A binder aimed at this face of bacterial GDP-mannose pyrophosphatase meets two kinds of chemistry at once. A helix presents small aliphatic side chains beside long, charged ones, and the neighbouring strands and loops add both acidic and nonpolar groups. The problem is to cover the hydrocarbon without stranding a charge away from water or a partner.

The target sequence is MPFELIKSETLLKGRAFAIRRDWLKTPDGRETKYDIIEHGGSVILVPLDADGNLLFVRQYRHAAGTDLLELPAGTLDEGEEPAVCAAREIREETGFAAGTLEKIGEFYLAPGYSTEFMVVYLATDLKHDPLEADADEFLSVEKIPVKQALEMAEKGGIPDAKSLAALLLAQRYLW

The starting binder, a nanobody of 112 residues, is EVQLVESGGGLVQAGGSLRLSCVASGITEPLDQMAWYRQPPGNERDWVATIIGGIPVYADSVKGRFTVSRDNAKNTLYLQMNSLEPEDTATYYCWDRKYKIWGQGTLVTVSS

Here is the predicted structure of the unmutated complex.
Amino acid sequence: MPFELIKSETLLKGRAFAIRRDWLKTPDGRETKYDIIEHGGSVILVPLDADGNLLFVRQYRHAAGTDLLELPAGTLDEGEEPAVCAAREIREETGFAAGTLEKIGEFYLAPGYSTEFMVVYLATDLKHDPLEADADEFLSVEKIPVKQALEMAEKGGIPDAKSLAALLLAQRYLW
Amino acid sequence: EVQLVESGGGLVQAGGSLRLSCVASGITEPLDQMAWYRQPPGNERDWVATIIGGIPVYADSVKGRFTVSRDNAKNTLYLQMNSLEPEDTATYYCWDRKYKIWGQGTLVTVSS
């Protein structure tokens, strides 16, 4: 049952997200509060080339304190459609334009504390056609055969939840 | 001052075609990412198509019927609309990502 919203207050506005506090009334009449990471939404891509490889990126994730192997992903600009974001992000991060983008799923990334909602795209018919990368992006592209990528995911070699979820949703297209 | 000015709207019978133009003025370099949106009467503004570095992306409702293109020499974005339906009736707006600006809109009315 949804809780009744009493009020909201923004606690912090950052560049990537805001933090808000919501005061709520539970169905049994008690008051509670949640601190929510307010995020505008994002896309994640499963880029499959003609040779049967998936294109991953490797980048430093400060919150994890390490480089992570991830499927390409990006945050929507204000008012940007997910399909437009996907078409832009794959070119910026991997240097390849997708001839075909197919929405294959969607999910909340961390709904216990974040509004971030991701849309998943299978990207095929890849052609090298880069866009300029963001000045703050320091990433490298790794091509990994589909079978190897799925084995890595099963064995804990891809400790990134959005990538695991996207691979699961993509399985029926990857054989 | 950067401005977007749409033109080419009008009244057309179902099944007909129109070509919309959006001229960008006051710019010093070509705009990389531009889009068309439309606002049906009494409704919210809907995305129609975007062009990113020469590559188009379309809303499902217009795929195969509409074509977006750009003439960099004229700083003009085009929307070729074919096989028009009454549901395409709307004010069409041009939008630019770099300056985050809208044009004034041009009305397209498709009669049955």
């Amino acid at each position: 049952m949804p809780f009744e919203l009493i009020k909201s207050e923004t606690l912090l506005k950052g560049r990537a997200f805001a933090i808000r506090r919501d005061w709520l009334k539970t169905p049994d009449g008690r008051e509670t509060k949640y601190d929510i990471i307010e995020h505008g939404g994002s896309v994640i891509l499963v880029p499959l080339d003609a040779d049967g490889n998936l294109l991953f990126v490797r980048q430093y994730r400060h919150a994890a304190g390490t480089d992570l192997l991830e499927l390409p992903a990006g945050t929507l600009d204000e008012g940007e459609e997910p399909a437009v974001c996907a078409a832009r992000e794959i070119r910026e991060e991997t240097g390849f334009a997708a001839g075909t983008l197919e929405k294959i799923g969607e999910f909340y990334l961390a709904p216990g504390y974040s509004t971030e909602f991701m849309v998943v795209y299978l990207a095929t018919d890849l052609k090298h056609d880069p866009l300029e990368a963001d000045a703050d992006e320091f990433l490298s592209v790794e091509k990994i055969p589909v079978k190897q990528a799925l084995e890595m995911a099963e064995k804990g070699g891809i400790p990134d939840a959005k990538s695991l979820a996207a691979l699961l949703l993509a399985q029926r297209y990857l054989w | 001052e950067v401005q977007l000015v749409e033109s080419g709207g009008g009244l057309v019978q179902a099944g007909g075609s129109l070509r919309l133009s959006c001229v960008a003025s006051g710019i010093t370099e070509p705009l990389d990412q531009m889009a068309w949106y439309r606002q049906p009467p009494g409704n919210e503004r809907d995305w129609v198509a975007t062009i990113i570095g020469g590559i188009p992306v379309y809303a499902d409702s217009v795929k195969g019927r509409f074509t977006v293109s750009r003439d960099n020499a004229k700083n003009t974005l085009y929307l070729q609309m074919n096989s028009l339906e009454p549901e395409d009736t709307a004010t069409y707006y041009c939008w630019d990502r770099k300056y985050k600006i809208w044009g004034q809109g041009t009305l397209v009315t498709v009669s049955s």

Both chains are numbered sequentially, without an antibody numbering scheme. Every structure and every effect on binding described here comes from computation, not experiment.

At the outset, the nanobody's framework residue W47 lies against target E81 and V84. In CDR2, T50 touches target V84 and V57 touches A83, while I52 rests on A87 and R88 and makes a backbone hydrogen bond to R91. From CDR3, R97 forms a salt bridge with target D77 and also lies against R88, despite their like charges. Each trial mutates the parent sequence, meaning the best binder found up to that point.

When I52→R is introduced into the parent sequence, predicted binding declines. The isoleucine covers target A87 and R88, whereas the arginine variant has no reliable pose. A long cation is plausibly ill suited to a place so near target R88 and R91. The mutation is dropped.

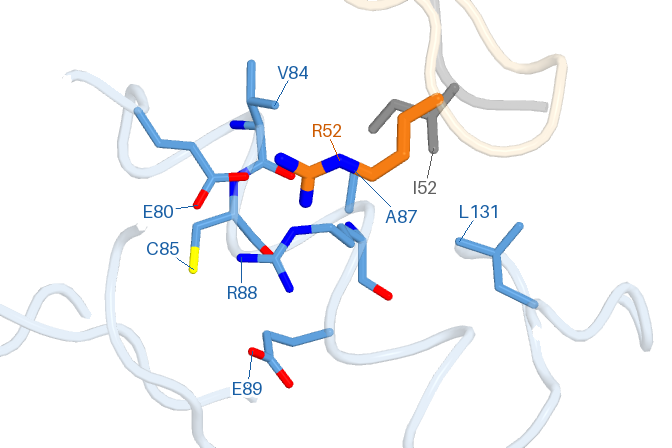
I52→R is overlaid on the parent's pose near target V84, A87 and R88, with the old side chain in gray, the new one in orange and target residues in blue. The close-ups each come from a single predicted structure, whose polar contacts are dashed; some don't hold up in repeat predictions, and the text doesn't count them.

With I52→Y/G53→P/R97→L, the binder is expected to bind less readily. No dependable pose emerges, and the parent stands. The set puts a large ring where I52 meets the target helix, stiffens a CDR2 glycine that grazes target R91, and removes the charge that pairs with target D77. Any of these could be responsible.

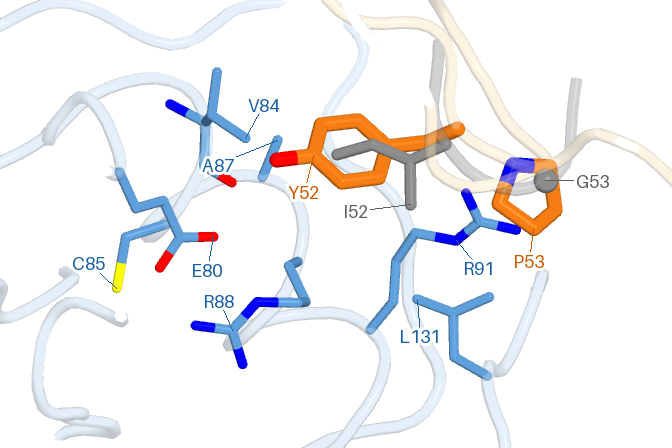
I52→Y and G53→P are overlaid on the parent's pose beside target A87, R88 and R91.

V57→P, placed in the parent sequence, shifts predicted binding favorably and is carried forward. Valine touches target A83, while proline reaches both A83 and V84, its nonpolar ring suiting their small side chains. Elsewhere, binder D32 gains a salt bridge with target R91 and binder Q33 meets target L131, although I52 loses its backbone hydrogen bond. The benefit may therefore come partly from a resettling that engages CDR1.

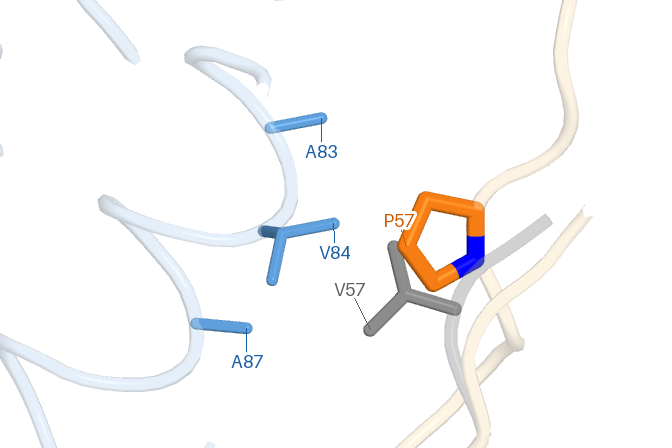
V57→P is shown with target A83, V84 and A87.

When I52→Y/G54→H/R97→W enters the parent sequence, predicted binding falls sharply. Aromatic rings replace the isoleucine on target A87 and R88, a glycine skimming target A98 and G99, and the arginine paired with D77. The variant cannot be placed with confidence and is discarded. Crowding and the loss of the ion pair are both possible causes.

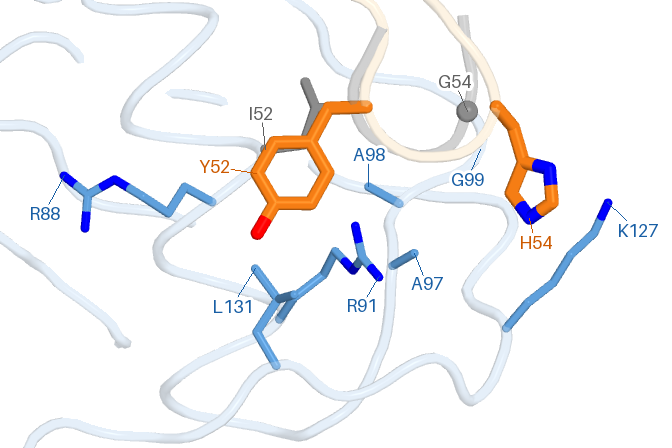
I52→Y and G54→H are overlaid on the parent's pose, with target R88, R91, A98, G99 and K127 among the residues drawn.

With I52→V alone, the binder is predicted to bind less readily. Valine, one methylene smaller, keeps the contacts with target A87 and R88 and restores the backbone hydrogen bond to R91, while binder Q33 gains contact with R88. These contacts do not explain the decline. The parent keeps isoleucine.

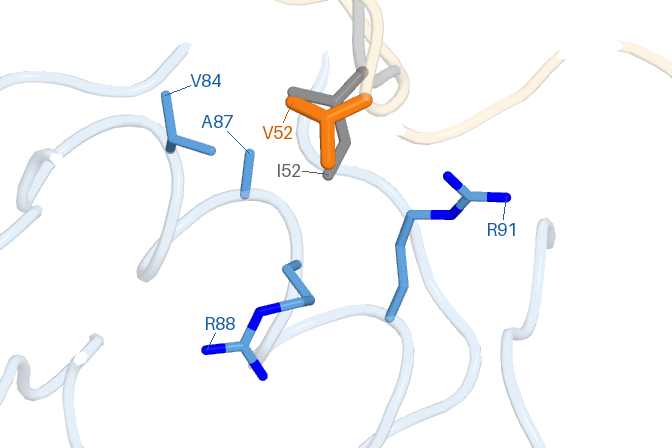
I52→V is shown with target V84, A87, R88 and R91.

Q33→I/I52→V/P57→I, applied to the parent sequence, moves computed binding in a favorable direction, and all three are retained. Position 33 in CDR1 trades contact with target L131 for contact with R88, whose aliphatic stem can accommodate an isoleucine. V52 now touches only target A87, and I57 covers A83 and V84 as proline did. Since valine alone is unfavorable, its effect seems either to depend on its neighbours or to be outweighed by theirs.

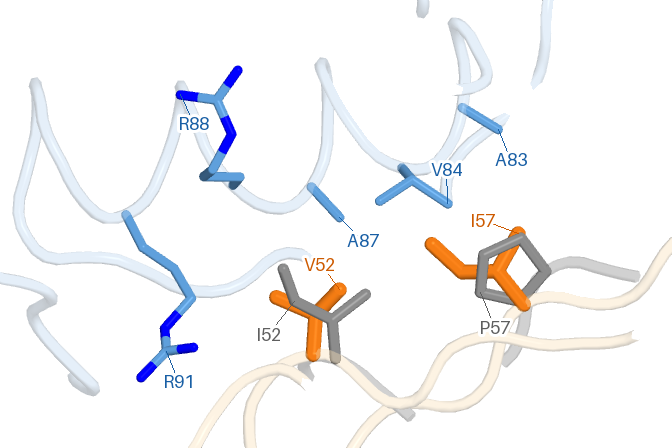
I52→V and P57→I are shown along target A83, V84, A87, R88 and R91.

When Y99→R is made in CDR3, modelled binding weakens. Neither side chain holds a lasting contact with the target, so the contacts offer no explanation. An indirect effect on the loop that carries R97 is conceivable. Tyrosine stays.

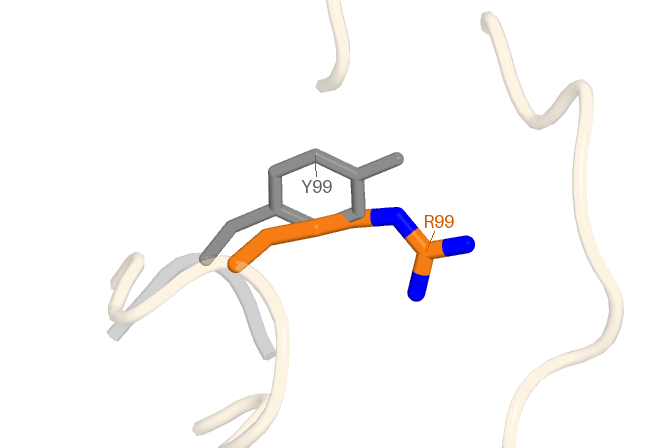
Y99→R is shown with no target residue near enough to draw.

Carrying T28→S/G54→D, the binder is expected to bind more readily, and it becomes the parent sequence. Neither position 28 in CDR1 nor position 54 in CDR2 touches the target consistently, before or after, and binder W47 loses its contact with target V84. The gain has no evident structural cause and cannot be assigned to either mutation.

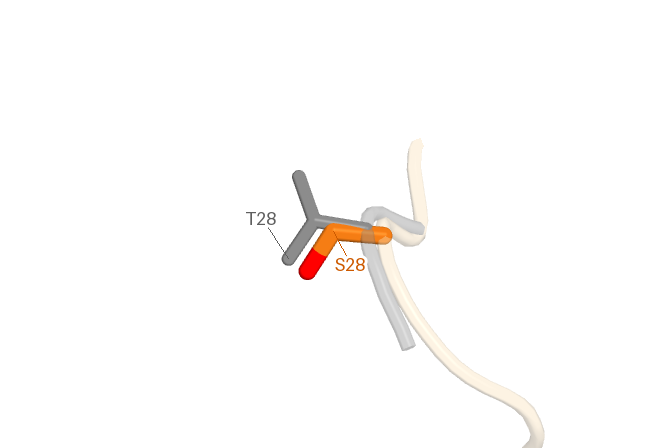
T28→S is shown with no target residue within drawing range.

D32→G/V52→P, placed in the parent sequence, shifts predicted binding very unfavorably. In the parent, D32 pairs with target R91 and lies against L131, and V52 rests on A87. Glycine gives up the carboxylate, while proline removes a backbone NH and restricts CDR2. No trustworthy pose remains to separate the two effects, and neither mutation is kept.

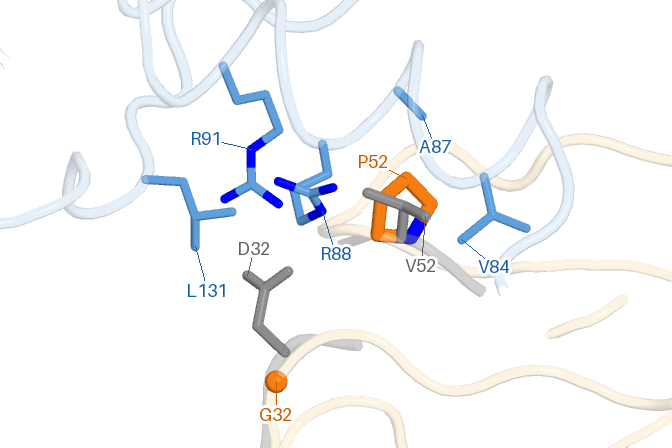
V52→P and D32→G are shown with target A87, R88, R91 and L131.

When I57→D is introduced, predicted binding drops steeply. Isoleucine covers target A83 and V84, but the aspartate variant finds no convincing pose. A carboxylate is costly to strip of water, and these nonpolar side chains offer nothing in return, which probably accounts for the loss. The parent is unchanged.

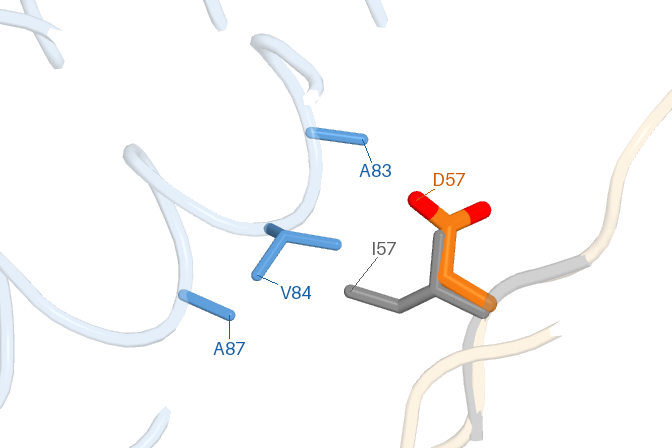
I57→D is overlaid on the parent's pose next to target A83, V84 and A87.

With D32→P/V52→I/I57→Q, the binder is computed to bind far less readily. The set removes the partner of target R91, enlarges the side chain on A87 and brings a polar amide to A83 and V84. Its pose is uncertain and it is set aside. The result agrees with a nonpolar preference at position 57 but does not isolate it.

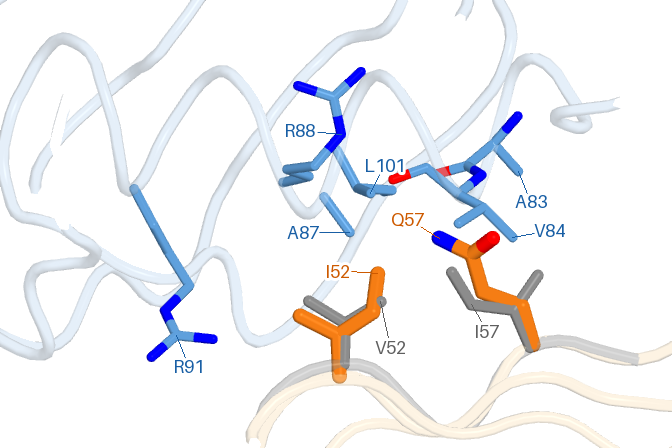
V52→I and I57→Q are overlaid on the parent's pose along target A83, V84, A87 and R88.

D32→E/R97→L, made in the parent sequence, strongly disfavors predicted binding and is not adopted. Both original residues form salt bridges, D32 with target R91 and R97 with target D77, and the variant yields no reliable pose. Glutamate keeps the charge but lengthens its reach. Leucine would relieve repulsion from target R88 but cannot pair with D77. Either the altered geometry or the missing charge may be at fault.

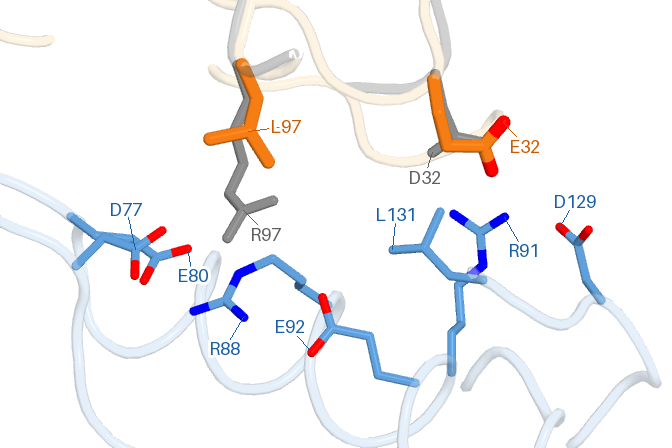
R97→L and D32→E are overlaid on the parent's pose, with target D77, R88, R91 and L131 among their neighbours.

When I55→L is introduced into CDR2, predicted binding improves greatly, and the mutation is kept. Isoleucine only brushes target A98 and G99, whereas leucine settles against L101. The two are isomers, so shape is the likely reason: branching one carbon farther from the backbone appears to fit this strand better. Binder D54, acquired earlier, now forms a salt bridge with target K127, which may add to the gain.

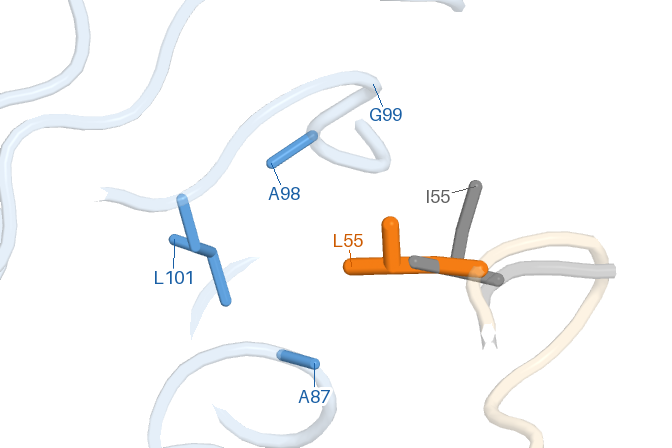
I55→L is shown with target A87, A98, G99 and L101.

Given V52→I/D54→G/I57→V, the binder is expected to bind much less readily. These mutations return three CDR2 positions to their starting residues. I52 adds target V84 to its contact with A87, but V57 leaves V84 and only grazes A83. G54 forfeits the salt bridge with target K127, while escaping the like charge of D129. The losses at 54 and 57 plausibly outweigh the compensations, and the parent stands.

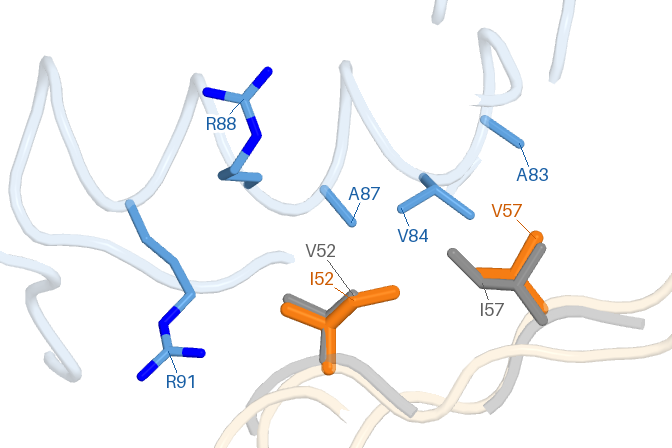
V52→I and I57→V are shown with target A83, V84, A87 and R88.

I57→N, placed in the parent sequence, shifts predicted binding sharply for the worse and is rejected. The isoleucine's contact with target A83 and V84 gives way to an uncertain pose. Asparagine resembles aspartate in size but is neutral, so polarity itself, even without charge, seems unwelcome here.

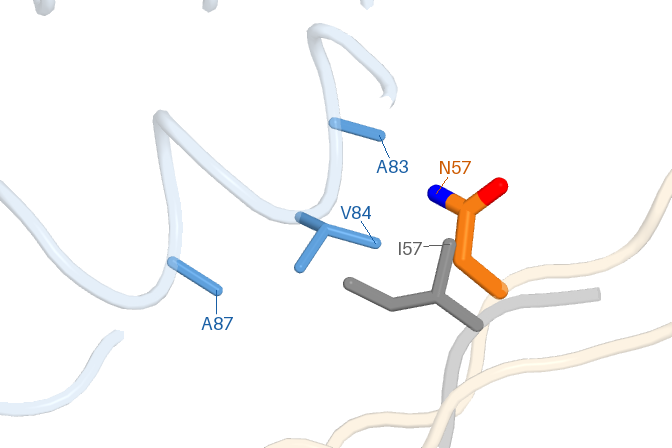
I57→N is overlaid on the parent's pose beside target A83, V84 and A87.

The best design overall carries T28→S/Q33→I/I52→V/G54→D/I55→L/V57→I. It is predicted to bind far better than the starting nanobody, with a confidently modelled interface in which W47 again touches target V84.

Its sequence is EVQLVESGGGLVQAGGSLRLSCVASGISEPLDIMAWYRQPPGNERDWVATIVGDLPIYADSVKGRFTVSRDNAKNTLYLQMNSLEPEDTATYYCWDRKYKIWGQGTLVTVSS

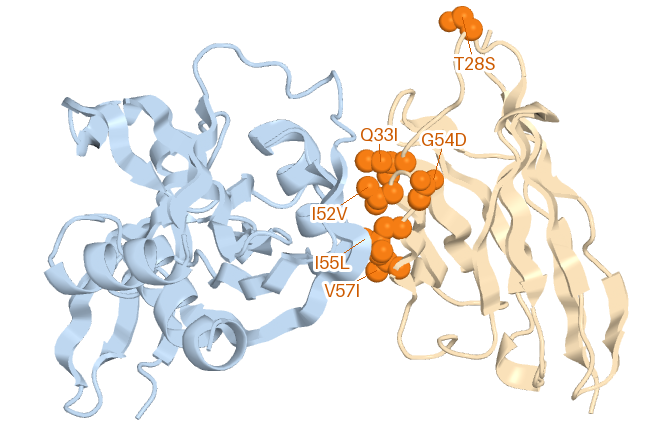
The final complex is shown with the target in pale blue, the binder in pale orange and the side chains that differ from the start as orange spheres.

For this target, the predictions favor a nonpolar centre bordered by ion pairs. Single mutations give the firmest guidance: leucine at binder position 55 to reach target L101, and a nonpolar residue at 57, here isoleucine, to cover A83 and V84. Binder W47 and T50 also rest on target V84, while a compact aliphatic residue at 52 meets A87 and I33 lies along R88.

Around this centre, the favored design pairs binder D32 with target R91, D54 with K127 and R97 with D77, although no trial tests any of these charges alone. The predictions argue against aspartate or asparagine at 57 and arginine at 52 or 99. Less decisively, because the evidence comes from combined mutations, they discourage tyrosine or proline at 52 and the replacement of those three charged binder residues.